The target is an N-acetyltransferase of the RimJ/RimL family from Sphingobacteriaceae: MAIQLETDRLILKQFSEEDAAYLFELNNDPDVTRYVGEGAYKSIDDVRNFIKNYNQYEQYAQGRLNMFNKQTGEYIGWCGLKYLADKNYSDLGYRLLKRHWGKGYATEAAIACLDYGFKVLNLDKIIGTAMKENTASINVFKKLGLKYSHDNDCGEQPGVVYVITKENWGM

The starting binder is a 79-residue miniprotein: MLELRFQRATFRSARRQIANGLPSDEAMEATRELDRTNFRIIARRLRDGADEETDERDARELVRAADEAVARILERRRR

The two are predicted to dock like this:
């Protein structure tokens, strides 16, 4: 079996080709992708190919995890870690369907992902990046205890990097 | 998860010993190699499950990787 995390309301599990239509909808909503540099997928088959070639789980015991409501099975979005091998640390990210915004799901899932990263993977630190104008994402970082580290442009857009360490997470 | 406690302590001790010396490309690479072994072991345990036999195998592999990484760095620092 694969990476699976559980929270009060959520089951987090690996991308699966069977769920490709959910990821297609998520990434093809311009409101969802407003602050990300990814283009829309051309087809659900392109999503299946992305999932098939997604190697974060096997190589690093990390990766983005689909979020499902535990009681209803409804797809909410994804949250997870991405190992940056050239830097030897990990990035926390999340993306939710617009109808599920404002309900605390991102924070709830991210807590589980940070616990997994610090306690199971023994990571020293995890970062979060966002465009400066993406105040919703930055507020989630702050609620999780991530601290401002430095500016770092996201392409041509002003961006920020927030950081949390193993020591600070144990607080 | 109890079986991972010993493996985790050994892993952390090795990373700490590597970090206590002067920074170097060798120390950074040794840390990466040790981390990759740790992640591969964890991924395999998540995929395949764990039992007494795999716990013993995984513990030996992680301890061996940790001991080798530390020994290599200590040997280089003596020169």

The binder meets the target with two helices. The first lies along target K119, N122 and D124. The second reaches target N88 and sets F39 and I42 against a largely hydrophobic patch formed by target Y60, A61, Y83, V120, L121 and L123. Every structure and binding outcome here is computed, not measured. Each variant is compared with the incumbent, the best design so far.

Would I42F/R47Y likely compromise the binder's hold on the target? Yes, severely, by prediction. Binder I42 rests against target A61, V120 and L121, and R47 forms a backbone hydrogen bond with target M1. The variant has no reliable placement, so we cannot tell whether either ring is tolerated alone.

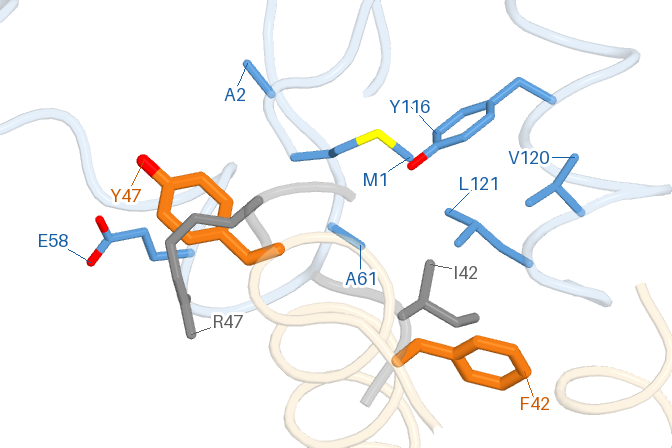
I42F/R47Y near target M1, A61, V120 and L121, with old side chains gray, new ones orange and target residues blue. In every panel, a dashed line is a polar contact in that particular model; the description keeps to bonds found in a majority of the models.

True or false: R8S would cost the binder some binding. False; it gains predicted binding and becomes the incumbent. Binder R8 hydrogen-bonds to the backbone of target K119, whereas serine only grazes V120 and N122. The contacts do not explain the gain, though a small residue may let the first helix settle more comfortably.

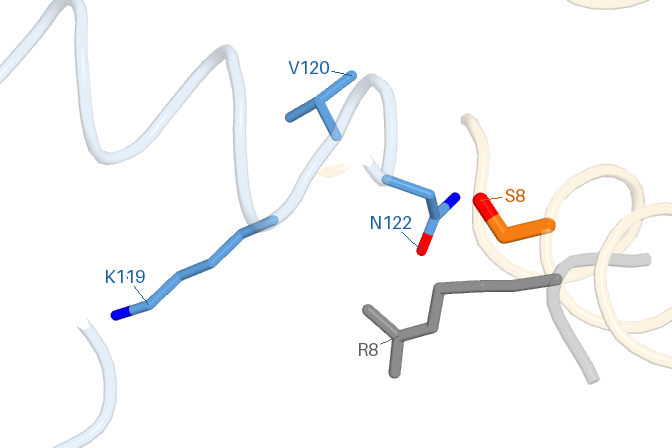
R8S beside target K119, V120 and N122.

Good or bad for binding: F39V/R40H? Very bad, the prediction says. Binder F39 nestles among target Y60, Y83, L121 and L123, while R40 merely brushes E58 and Q59. No dependable complex emerges. Losing the ring is the natural suspect, but the two mutations are not separated.

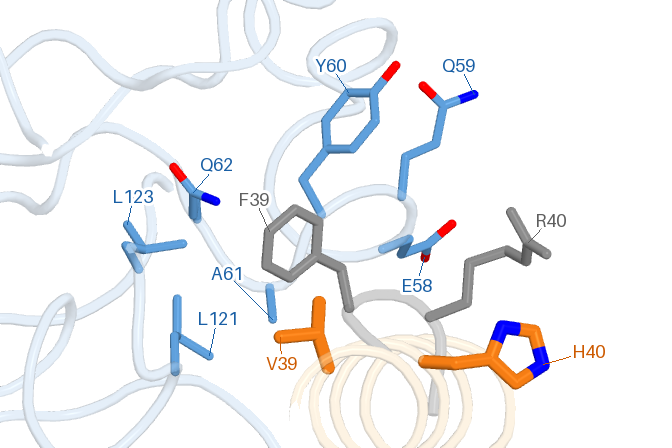
F39V/R40H near target E58, Q59, Y60, L121 and L123.

Is L4T/F39W likely to weaken the hold? Yes, a steep loss is predicted. Binder L4 leans on target V120 and F39 occupies the hydrophobic patch, but the variant's position is uncertain. Threonine offers less greasy surface and tryptophan may be too bulky; either could matter.

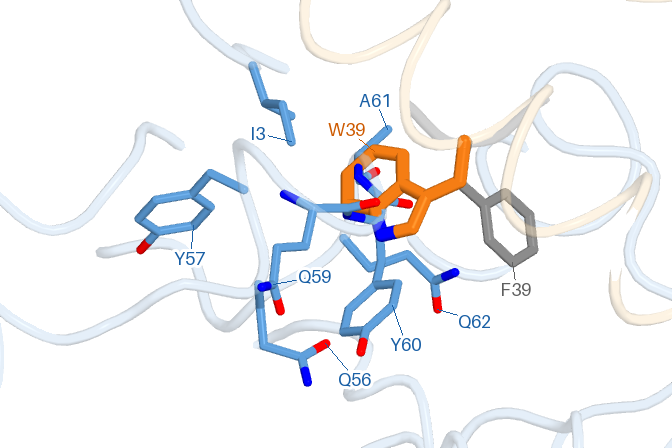
F39W, laid onto the earlier design's pose, near target Y57, Q59, Y60 and Q62.

True or false: I42M would give up some binding. True; predicted binding falls. Isoleucine touches target A61 and L121, while methionine keeps only L121. In this setting, the flexible chain seems to fill the space less well than the branched one.

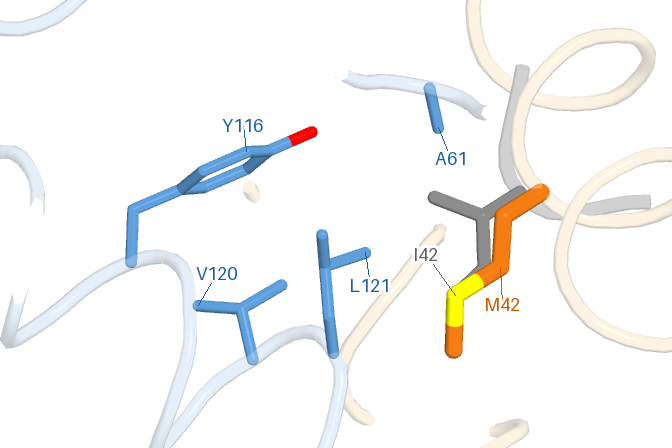
I42M beside target A61, V120 and L121.

Is R32N/D35R good or bad for binding? Good, as modelled, and both mutations join the incumbent. Binder position 32 stays against target N88. Position 35 trades its hydrogen bond with N88 for one to the N122 backbone and a salt bridge with D124. Binder R36 takes over at N88, while R12 loses its bond to N122. A positive charge plausibly suits the acidic D124, though the credit belongs to the pair.

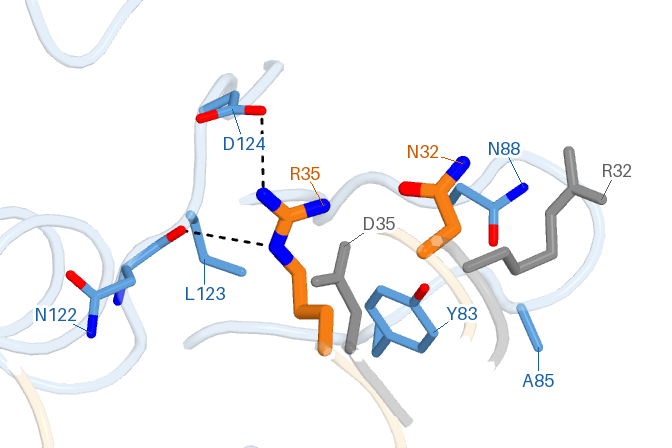
R32N/D35R near target N88, N122 and D124.

Would R35Y/L46F be expected to loosen the grip? Yes, greatly. Binder Y35 still hydrogen-bonds to target D124 and the N122 backbone, and adds contact with L123, but the salt bridge is gone. F46 presses on target I3 and Y116, which leucine only skims, and binder R36 leaves target Y83. The lost charge or the extra bulk may outweigh the new packing.

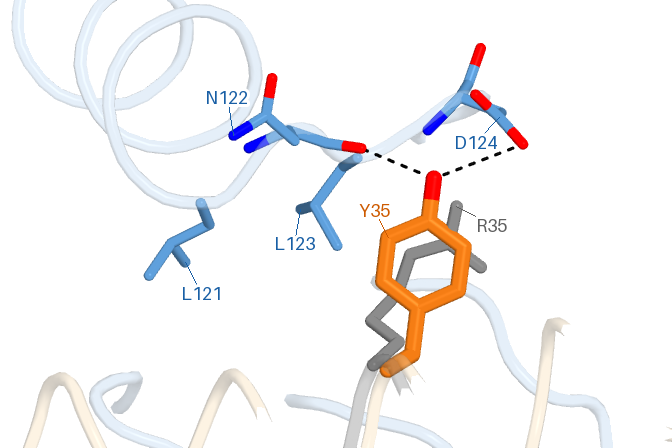
R35Y beside target N122, L123 and D124.

True or false: R35P/F39Y would sacrifice binding. True, and the predicted loss is large, with no trustworthy pose. Proline cannot replace binder R35's bonds to target N122 and D124, and it tends to disrupt helices. Tyrosine brings a hydroxyl into the hydrophobic patch. Either might be responsible.

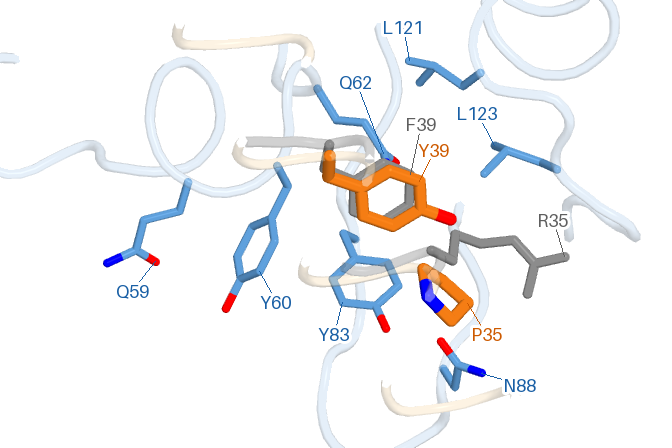
R35P/F39Y near target Y60, Y83, N88, L121 and L123.

Good or bad for the interface: A19E/I42M? Good, by prediction, and this is the new incumbent. Binder position 19 makes no lasting target contact before or after, and M42 only brushes target A61, V120 and L121. Elsewhere, binder M1 and L4 gain target Y116, and S8 hydrogen-bonds to the V120 backbone, while F39 lets go of L121 and A43 of A61. The binder seems to shift toward its first helix. I42M alone did worse earlier, so its effect may depend on A19E or on the intervening R32N/D35R.

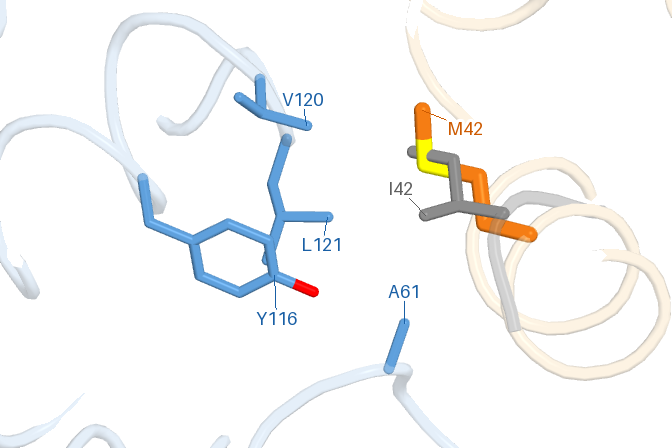
I42M near target A61, Y116, V120 and L121.

Would R35G/F39A likely undermine the hold? Yes, drastically; the prediction finds no convincing way to dock it. The variant removes both the binder's arginine bridge to target D124 and its ring against Y60, Y83 and L123, so their separate costs are unknown.

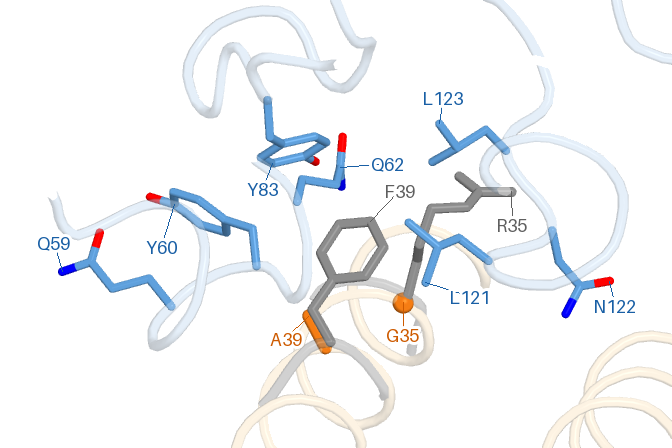
R35G/F39A, laid onto the earlier design's pose, near target Y60, Y83, N122 and L123.

True or false: L46K would cost binding. True; predicted binding drops sharply and the placement becomes unreliable. Binder L46 sits against target I3. This single mutation suggests that a charged side chain is unwelcome there, although harm to the binder's own fold is also possible.

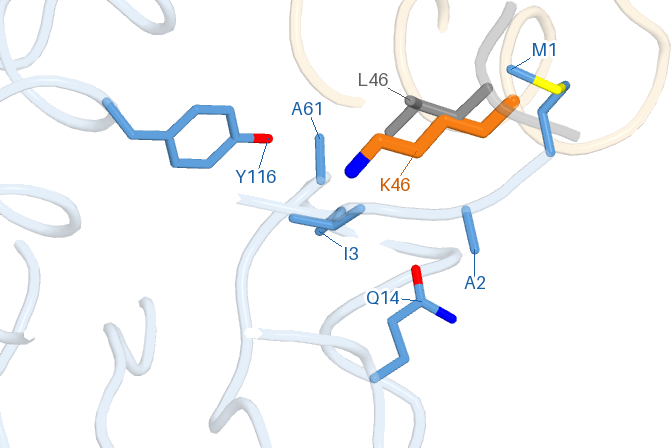
L46K, laid onto the earlier design's pose, near target M1, I3 and Y116.

Good or bad for binding: F39L? Bad, as computed. Leucine keeps target Y60 and Y83 but exchanges L123 for L121. Binder M42 and A43 gain contact with target L121 and A61 respectively, while S8 stops resting on V120. Hydrophobicity seems enough to preserve a pose, but phenylalanine's broad, flat ring probably fits better.

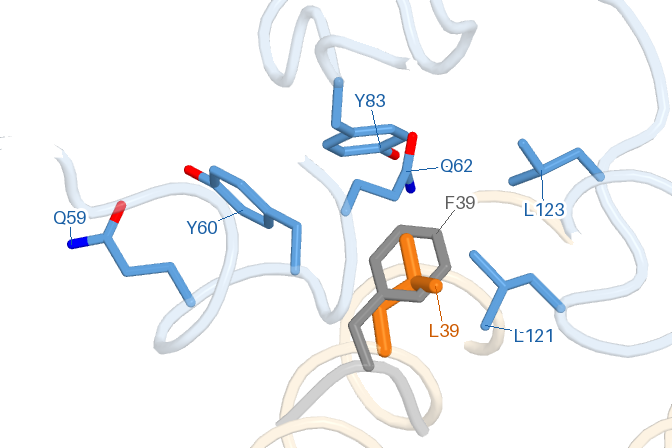
F39L among target Y60, Y83, L121 and L123.

Is E3G/R47I likely to compromise the grip? Yes, badly, with no credible complex predicted. Binder E3 lies against target M1, and R47 lightly touches M1 and E58. Such modest contacts hardly explain the result, though glycine may fray the start of the first helix.

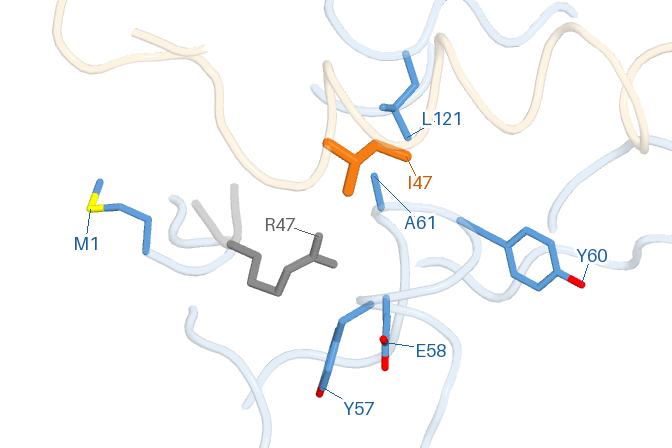
R47I, laid onto the earlier design's pose, near target M1, Y57 and E58.

True or false: R36N/M42W would forfeit some binding. True, a great deal in the prediction. Binder N36 loses arginine's hydrogen bond to target N88 and only skims Y60 and Y83. W42 settles against V120 and L121, and binder R35, N38 and A43 gain contacts, but binder M1 and L4 leave target Y116, and L4 also leaves V120. Tryptophan may pry the first helix away, though the lost hydrogen bond could matter too.

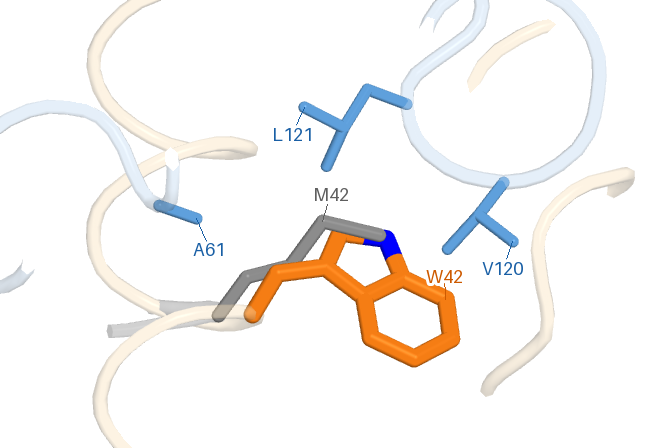
M42W beside target A61, V120 and L121.

Is R15E/L46E good or bad for binding? Very bad, by prediction, and no pose can be trusted. Binder R15 forms a salt bridge with target D124, despite the like charge of nearby K166. Glutamate would probably repel D124, while E46 puts a charge beside target I3, echoing L46K.

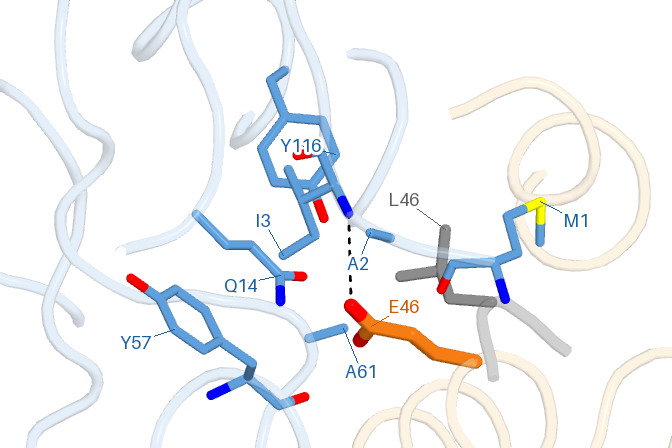
L46E, laid onto the earlier design's pose, near target M1, I3 and Y116.

Would R15Y/R47E likely weaken the binder's hold? Yes, a large loss is expected. Binder Y15 hydrogen-bonds to target D124 and K166 but gives up the salt bridge. E47 stays faintly in touch with target M1 and loses E58, whose charge it now shares. Binder R35 gains target L123 and A43 gains A61, while S8 loses a backbone hydrogen bond to N122. Either charge change could contribute.

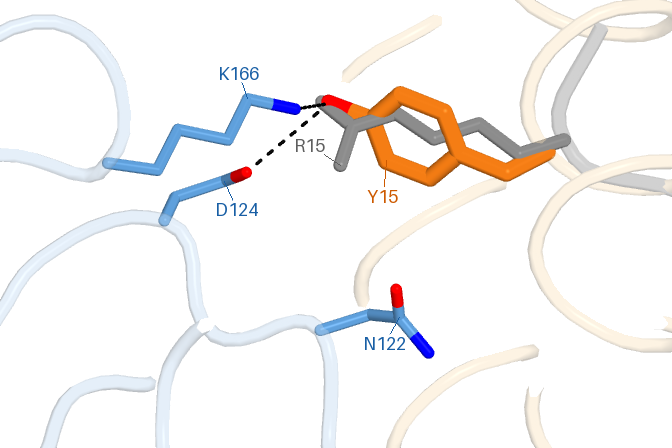
R15Y beside target N122, D124 and K166.

The best design carries R8S/A19E/R32N/D35R/I42M, has a confidently modelled interface and is predicted to bind far better than the start: MLELRFQSATFRSARRQIENGLPSDEAMEATNELRRTNFRIMARRLRDGADEETDERDARELVRAADEAVARILERRRR

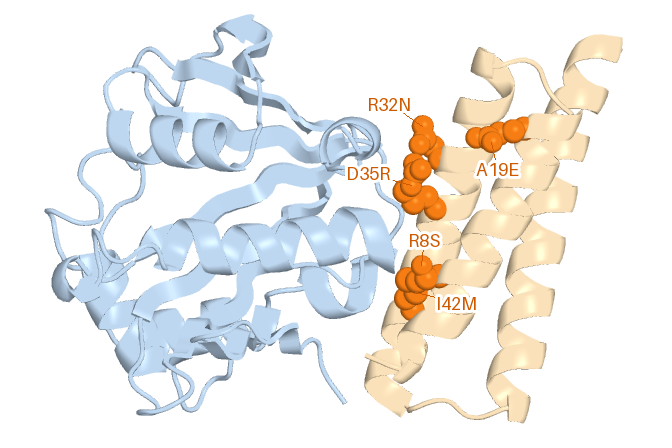
The final complex, with the target pale blue, the binder pale orange and side chains that differ from the start as orange spheres.

So what does this target want? The predictions favor phenylalanine at binder position 39, against target Y60, Y83 and L123, and leucine at 46, against I3. They favor serine over arginine at 8, where it ends up hydrogen-bonding to target K119, V120 and N122. Binder L4 supplies hydrophobic contact with target Y116 and V120, while F11 and R12 meet N122. Arginines at 15 and 35 pair with target D124, and R36 bonds to N88, though their support comes only from paired mutations. At 42, isoleucine or methionine serves, depending on the rest of the binder.

The predictions argue most directly against shrinking F39 or putting a charge at 46. More tentatively, they discourage aromatic rings at 42, glycine or proline in the contacting helices, and trading the salt bridges to target D124 for neutral hydrogen bonds.